The starting design is an antibody Fv that sits against a bacterial C39 peptidase, mostly on the target's loops.

Target sequence: MKQTCLLAILLCLGWTGHPEAEVIEEVPFFEQQRHQCGAAALATVLAYYDRLVPPDQISQEIYNETLRGALLPDLENYAARLGFKTESGQGTLARLKESVLARKPVIVLIDNGVWLASRPHYIVVFGFNEEGFIAHDGNRPAVLIGYEAFQKRWQKMGAPYLLVYP

Starting design: VH: EVQLVQSGAEVKKPGESLKISCKGSGYIGDLKAIGWVRQMPGKGLEWMGMINPRNSDTRYSPSFQGQVTISADKSITTAYLQWSSLKASDTAMYYCARLLKIDGLLILDPWGQGTLVTVSS VL: DIVMTQTPLSSPVTLGQPASISCRSSQSLEFSPNNTLLSWLQQRPGQPPRLLIYKVSDRVSGVPDRFSGSGAGTDFTLKISRVEAEDVGVYYCMQSLTENYTFGGGTKVEIK

Predicted complex (target, then binder):
């Protein structure tokens, strides 16, 4: 109950229009199966635009067993085949904020690795405040990632982003 | 609360055109898409298709592709279903329904009251 | 197209007794974990359909708790624990996994 209220308070703050907390409303959260973070991220953005495509369906077409994931160009091409406009490249914190202000959730690839292993991990950024970005991260909805930590993990992957929109 | 109000019953002859409407009333600010469902006399429900009035994205059931036109006028929050040439087999009740977003997924709620279309010689 | 098969076609029940309605889909309706896109609709005589249950078991606000949904994968059940006079009507299952939504053939619940 108290933990549910804390999550609701964070969403309500963005929902109530606090200027420092910009949050895109109604970005869905879907739990991920292992190795599906790219497909789940894309399914989340498509569902935000009311296009329901199951993550398993996306994975069946683009999951790479050797990489244990989906490549960003394959996610982009999949979305384009559905008729969505796409934009990808090397981003900046400002670019992500612009996209959130434009009500466009952004798929980013960050490093979740420990020690010597790089572990690429897709998340959906849909908000920000004074401290950091708000994202759906694995099986944790609406987590806040501070700007310094976000930039470090993002730059390790070359700061890639993917925008998908109608 | 959101309500969908449909245009009144129609009696038509084969070959005539028809356009029926579905208008949102009340607090409709989060209207995502409007779907159309056919119910032939004494039969079940059949999905016809939908329109998203924000981007004019229109999706048809394969059985109805080319048989009807679904359109919308977002300025008056109204969706339309239209035939260029009615057939006797078009006699049915036609419902509209809002595609409601719950937990990021789309479901049909609420439904309009229905428009009875009767096509007979 | 995903084919939805309902049984029985008619369910006459004594007032206050339970009713059970089955629905089978031609393929799994699972979108993601905990998101199976099976809904139940009620159509009372002379009225439009209304949504009762979505995601297999989640009741819409205002739907009495005597209505319960269950199932997984391809097999689903709607139960009415104690049928009341206002429950008379036709019940449909519906899948929304694909953009071409499909409905079961309907089950008529009536008081005998």
């Amino acid at each position: 109950m108290k933990q549910t209220c804390l999550l609701a308070i964070l969403l309500c703050l963005g929902w109530t229009g606090h200027p420092e907390a910009e949050v895109i409303e109604e970005v869905p959260f879907f739990e991920q199966q292992r190795h599906q973070c790219g497909a789940a991220a894309l399914a989340t953005v498509l569902a935000y635009y009311d296009r329901l495509v199951p993550p398993d369906q996306i994975s069946q077409e683009i999951y790479n067993e050797t990489l244990r994931g989906a490549l960003l160009p394959d996610l982009e091409n999949y979305a384009a085949r559905l008729g969505f406009k796409t934009e990808s490249g090397q981003g900046t914190l400002a670019r992500l904020k612009e996209s959130v202000l434009a009500r466009k959730p952004v798929i980013v690839l960050i490093d979740n690795g420990v020690w010597l292993a790089s572990r690429p991990h897709y998340i959906v950024v849909f908000g920000f405040n004074e401290e950091g970005f708000i994202a759906h991260d694995g099986n944790r909805p609406a987590v806040l990632i501070g700007y310094e930590a976000f930039q470090k993990r993002w730059q390790k992957m070359g700061a890639p982003y993917l925008l998908v929109y109608p | 609360e959101v309500q969908l109000v449909q245009s009144g019953a129609e009696v038509k002859k084969p070959g005539e055109s028809l356009k029926i409407s579905c208008k949102g009333s009340g607090y409709i600010g989060d209207l995502k898409a409007i779907g159309w469902v056919r119910q032939m006399p004494g039969k079940g429900l059949e999905w016809m298709g939908m329109i998203n009035p924000r981007n004019s994205d229109t999706r048809y059931s394969p059985s109805f592709q080319g048989q009807v036109t679904i359109s919308a006028d977002k300025s008056i929050t109204t969706a339309y279903l239209q035939w260029s040439s009615l057939k006797a087999s078009d006699t049915a009740m036609y419902y509209c329904a809002r595609l409601l977003k719950i937990d990021g997924l789309l479901i049909l709620d609420p439904w309009g009251q229905g428009t009875l279309v009767t096509v007979s010689s | 197209d995903i084919v939805m098969t309902q049984t029985p076609l008619s369910s006459p029940v004594t007032l206050g007794q339970p009713a059970s309605i089955s629905c089978r889909s031609s393929q799994s309706l699972e979108f993601s974990p905990n998101n199976t896109l099976l809904s139940w609709l009620q159509q009372r005589p002379g009225q439009p359909p209304r949504l009762l249950i979505y995601k297999v078991s989640d009741r819409v606000s205002g739907v009495p708790d005597r209505f319960s949904g269950s199932g997984a994968g391809t097999d689903f059940t709607l139960k009415i624990s104690r049928v009341e006079a206002e429950d008379v009507g036709v019940y449909y299952c519906m899948q929304s996994l694909t953009e071409n939504y499909t409905f079961g053939g309907g089950t008529k619940v009536e008081i005998k």

All structures and binding changes described here are computational predictions, not experimental observations. Residues are numbered sequentially along each chain, not by an antibody scheme.

Heavy-chain K32 and K101 form salt bridges with target E26 and D50 respectively, and light-chain E99 forms one with target R51. Heavy-chain L105 and light-chain F31 share a nonpolar patch around target F30 and L52. Each round alters the best design so far, called the incumbent.

## Round 1: Heavy-chain 105

What does heavy-chain L105→I, a swap of isomers in CDR-H3, do?

Result: Computed binding goes down, and the starting design stays. Leucine rests against target F30 and L52, whereas the isoleucine variant cannot be placed reliably. Both are equally large and nonpolar, so branching closer to the backbone may be the difficulty.

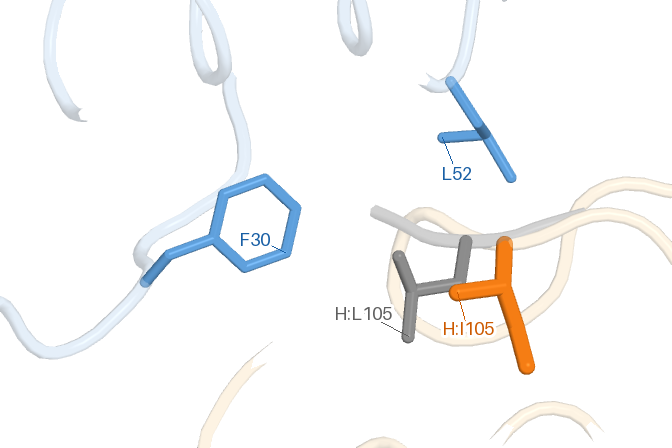
Heavy-chain L105→I beside target F30 and L52, with the old side chain gray, the new one orange and target residues blue. Here and below, any dashes link polar atoms that lie close in one sampled model; only those that persist from model to model count as bonds in the text.

## Round 2: Heavy-chain 30

How does heavy-chain D30→Y in CDR-H1 fare?

Result: It brings a large predicted loss and is dropped. The aspartate lies near target E26, another acid, so removing its charge might seem helpful. Yet the tyrosine variant has no dependable pose, and the contacts do not explain why.

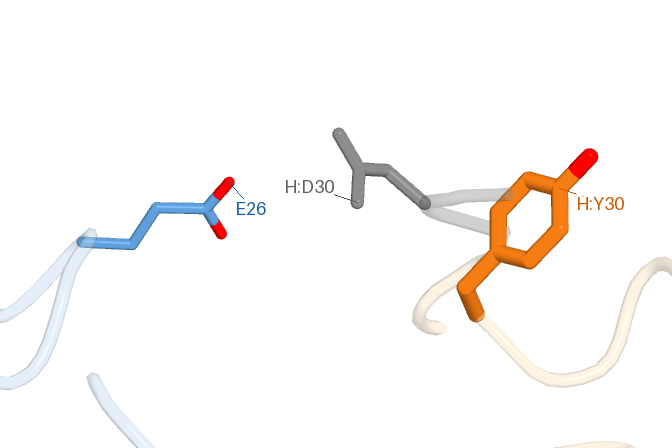
Heavy-chain D30→Y near target E26, with the variant laid onto the earlier design's pose.

## Round 3: Heavy-chain 53

What follows from heavy-chain P53→L in CDR-H2?

Result: The variant ranks far lower, so proline stays. Proline makes no lasting target contact, but with leucine the placement of the antibody becomes uncertain. The rigid ring may help hold the loop in shape.

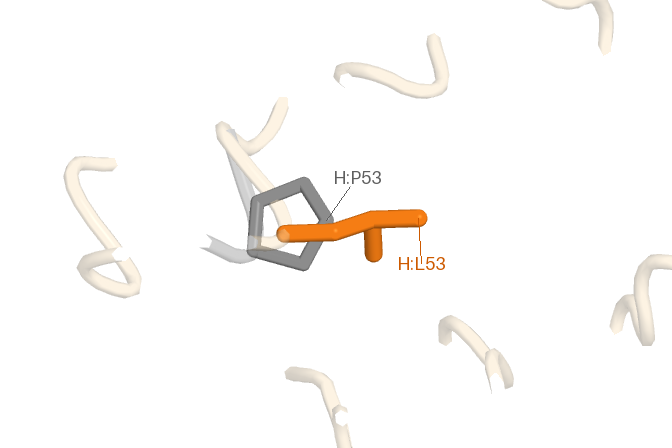
Heavy-chain P53→L laid onto the earlier design's pose, with no target residue close enough to draw.

## Round 4: Heavy-chain 33

What happens when heavy-chain A33→W puts a bulky ring into CDR-H1?

Result: Computed binding goes up, and this variant becomes the incumbent. Alanine has no steady contact, while tryptophan lies against target D50 and hydrogen-bonds to it. Heavy-chain R59 also gains a hydrogen bond to that residue's backbone, though heavy-chain K32 stops packing against it. The indole probably suits this spot by offering both a broad surface and an NH donor.

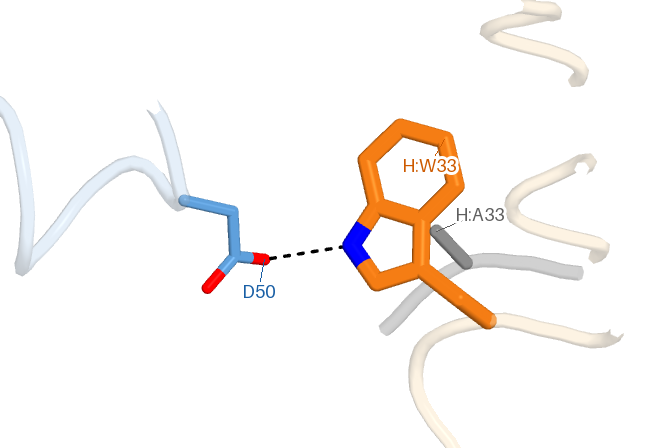
Heavy-chain A33→W beside target D50.

## Round 5: Heavy-chain 105

How does a positive charge in CDR-H3, heavy-chain L105→K, affect the design?

Result: It is predicted to weaken binding greatly and is set aside. Leucine's packing against target F30 and L52 gives way to an uncertain pose. Burying a charge against these nonpolar side chains is likely to be costly.

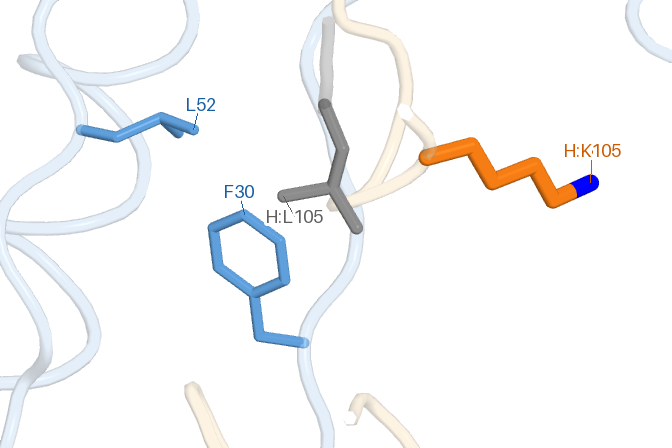
Heavy-chain L105→K beside target F30 and L52.

## Round 6: Heavy-chain 104 and light-chain 37

What comes of heavy-chain G104→S / light-chain L37→Y, in CDR-H3 and CDR-L1?

Result: The pair is computed to be unfavorable, and the incumbent stands. Glycine only grazes target P28, A47 and L52, while serine packs against target P28 and F30. Tyrosine firms up a faint contact with target L52. However, heavy-chain L105 loses its packing against target F30 and L52. The newcomers may crowd it out, though neither can be blamed alone.

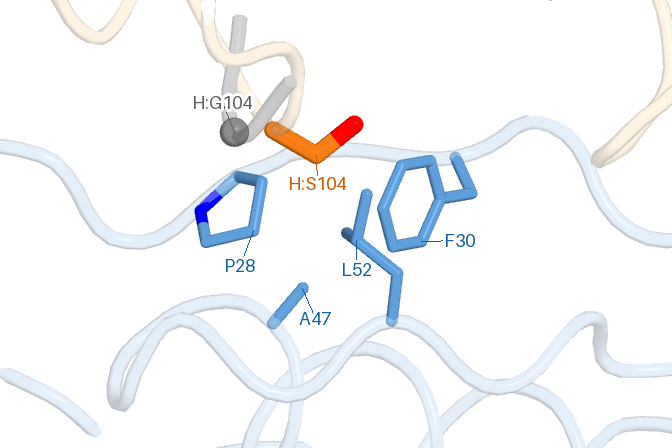
Heavy-chain G104→S with target P28, F30, A47 and L52.

## Round 7: Heavy-chain 106

Where does heavy-chain L106→F in CDR-H3 rank?

Result: It ranks higher and is carried forward with heavy-chain W33. In the incumbent, leucine only brushes target D50 and L52, whereas phenylalanine settles against D50. The larger, flat side chain plausibly fills space that leucine leaves open.

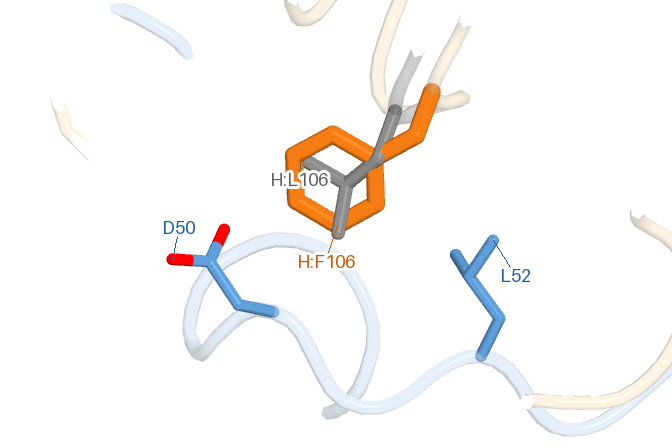
Heavy-chain L106→F with target D50 and L52.

## Round 8: Heavy-chain 109 and light-chain 99

What is the effect of heavy-chain D109→I / light-chain E99→D, in CDR-H3 and CDR-L3?

Result: Computed binding is essentially unchanged, and neither substitution is kept. Heavy-chain 109 has no steady target contact in either form. At light-chain 99, the shorter aspartate loses the salt bridge to target R51. Either that bridge adds little or the other substitution offsets its loss.

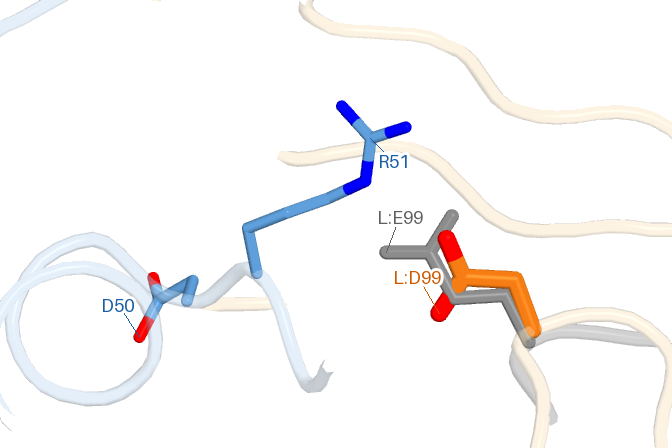
Light-chain E99→D with target D50 and R51.

## Round 9: Heavy-chain 59 and light-chain 32

How does the design respond to heavy-chain R59→Y / light-chain S32→N, in CDR-H2 and CDR-L1?

Result: There is a large predicted loss, so both are discarded. Tyrosine removes arginine's like-charge encounter with target R51, but also its hydrogen bond to the backbone of target D50. Asparagine, like serine, only skims target F30 and E31. Elsewhere, light-chain P33 loses its packing against target E31, and acids draw together: heavy-chain D30 with target E26, and light-chain E30 with target D56. The lost hydrogen bond may matter, but this pair does not isolate it.

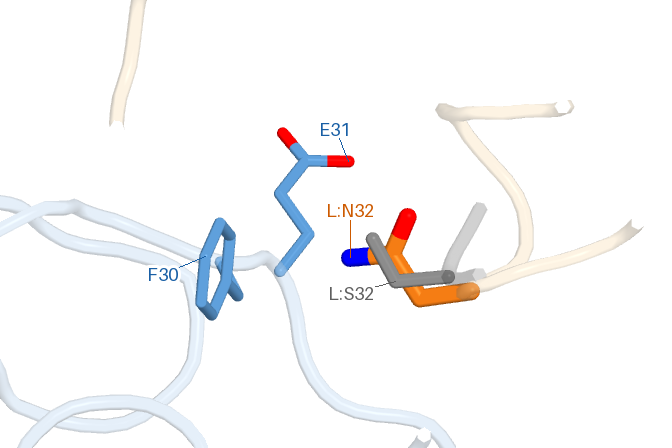
Light-chain S32→N with target F30 and E31.

## Round 10: Light-chain 31 and 32

What do the neighboring CDR-L1 substitutions light-chain F31→S / S32→T do?

Result: Computed binding falls sharply, and the incumbent remains. Phenylalanine spans target F30, L52, V53, P54 and P55, while the original serine hardly reaches target F30 and E31. The variant has no trustworthy placement. Losing the ring is the likelier cause, although threonine may contribute.

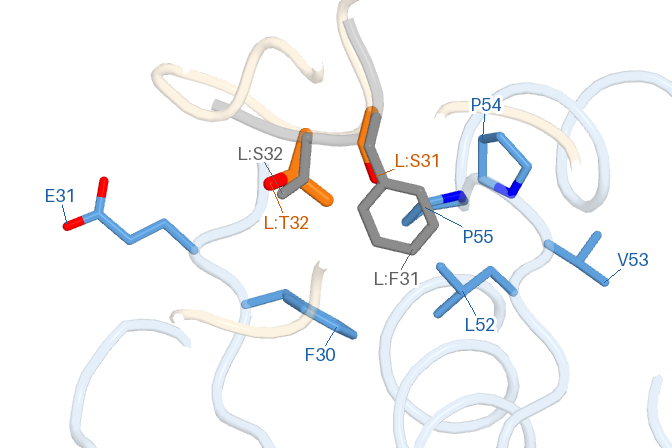
Light-chain F31→S / S32→T laid onto the earlier design's pose, with target F30, E31 and L52 through P55.

## Round 11: Heavy-chain 105 and light-chain 33

How does heavy-chain L105→F / light-chain P33→I, in CDR-H3 and CDR-L1, compare with the incumbent?

Result: The pair gives a predicted gain, and both substitutions are kept. Phenylalanine retains leucine's contacts with target F30 and L52. Isoleucine lies against target E31 and Q33, where the incumbent's proline meets only E31. Aromatic packing, the longer reach or both could be responsible.

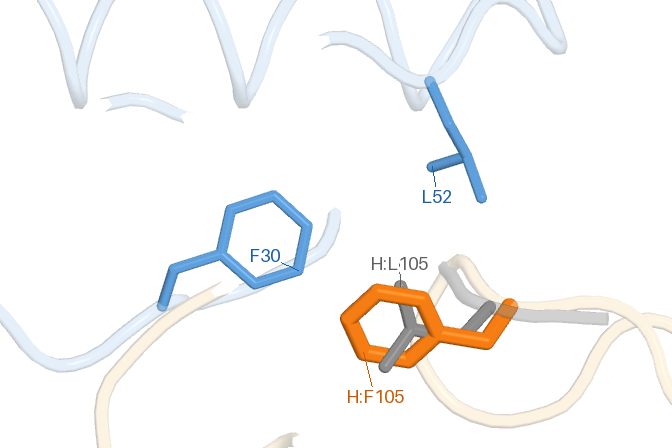
Heavy-chain L105→F beside target F30 and L52.

## Round 12: Light-chain 97

What happens with light-chain L97→E in CDR-L3?

Result: It is computed to be strongly unfavorable, so leucine stays. Leucine now lightly touches target L52 and P54, and glutamate keeps only a faint contact with P54. So small a contact change hardly explains the outcome, but a charge beside nonpolar residues may be poorly tolerated.

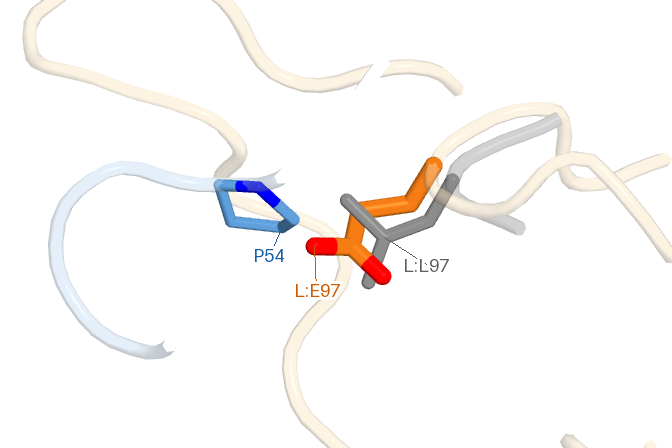
Light-chain L97→E near target P54.

## Round 13: Light-chain 99

What does a charge reversal in CDR-L3, light-chain E99→R, bring?

Result: The variant ranks lower and is not kept. The salt bridge to target R51 is replaced by two positive charges close together, and heavy-chain W33 loses its packing against target D50. Considering round 8, repulsion here may cost more than simply lacking the bridge.

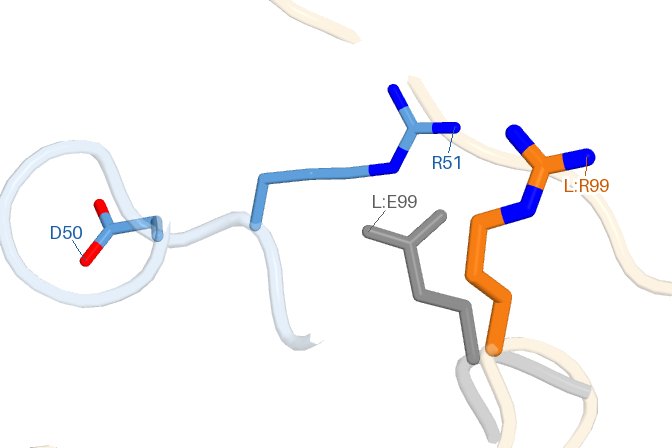
Light-chain E99→R with target D50 and R51.

## Round 14: Light-chain 97

How does an aromatic residue in CDR-L3, light-chain L97→Y, fare?

Result: Predicted binding stays about level, and the incumbent holds. Tyrosine turns leucine's light touch on target P54 into packing, and light-chain S32 comes to rest against target F30. Added contact evidently need not raise the ranking. This position seems to accept bulk more readily than negative charge.

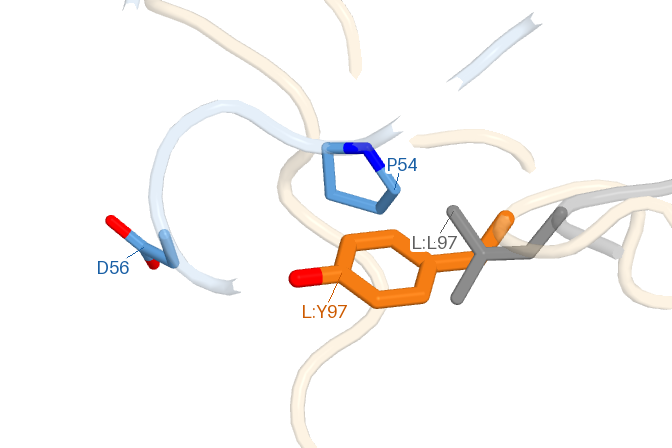
Light-chain L97→Y with target P54 and D56.

## What the predictions favor

The best design carries heavy-chain A33→W / L105→F / L106→F and light-chain P33→I. It ranks far above the start, and its interface is predicted with confidence.

Final design: VH: EVQLVQSGAEVKKPGESLKISCKGSGYIGDLKWIGWVRQMPGKGLEWMGMINPRNSDTRYSPSFQGQVTISADKSITTAYLQWSSLKASDTAMYYCARLLKIDGFFILDPWGQGTLVTVSS VL: DIVMTQTPLSSPVTLGQPASISCRSSQSLEFSINNTLLSWLQQRPGQPPRLLIYKVSDRVSGVPDRFSGSGAGTDFTLKISRVEAEDVGVYYCMQSLTENYTFGGGTKVEIK

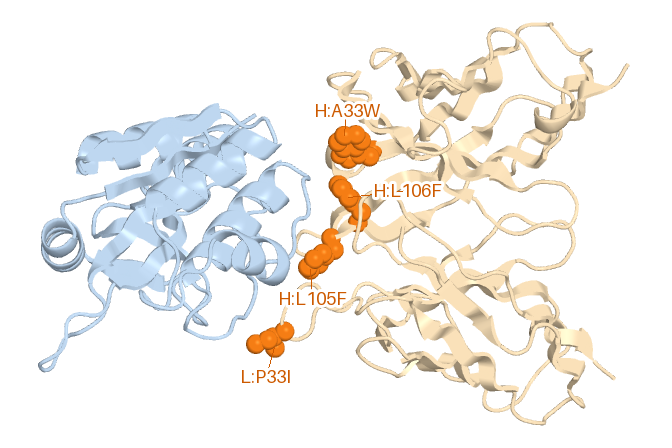
The whole final complex, with the target pale blue, the binder pale orange and side chains that differ from the start as orange spheres.

The predictions favor surrounding target D50 with an aromatic hydrogen-bond donor at heavy-chain 33, a ring at heavy-chain 106 and a backbone-binding arginine at heavy-chain 59. Heavy-chain K101 adds a salt bridge there and hydrogen-bonds to the backbone of target A47 and Y48. Over target F30 and L52, they favor phenylalanines at heavy-chain 105 and light-chain 31, with nonpolar light-chain I33 against target E31 and Q33. Heavy-chain K32 and light-chain E99 complement the charges of target E26 and R51, although neither lysine is varied and the glutamate's bridge may be dispensable.

They disfavor lysine or isoleucine at heavy-chain 105, an acid at light-chain 97, a positive charge at light-chain 99 and added bulk that displaces existing packing. They also suggest care with heavy-chain D30 and P53, where the replacements tried bring large predicted losses that target contacts do not explain.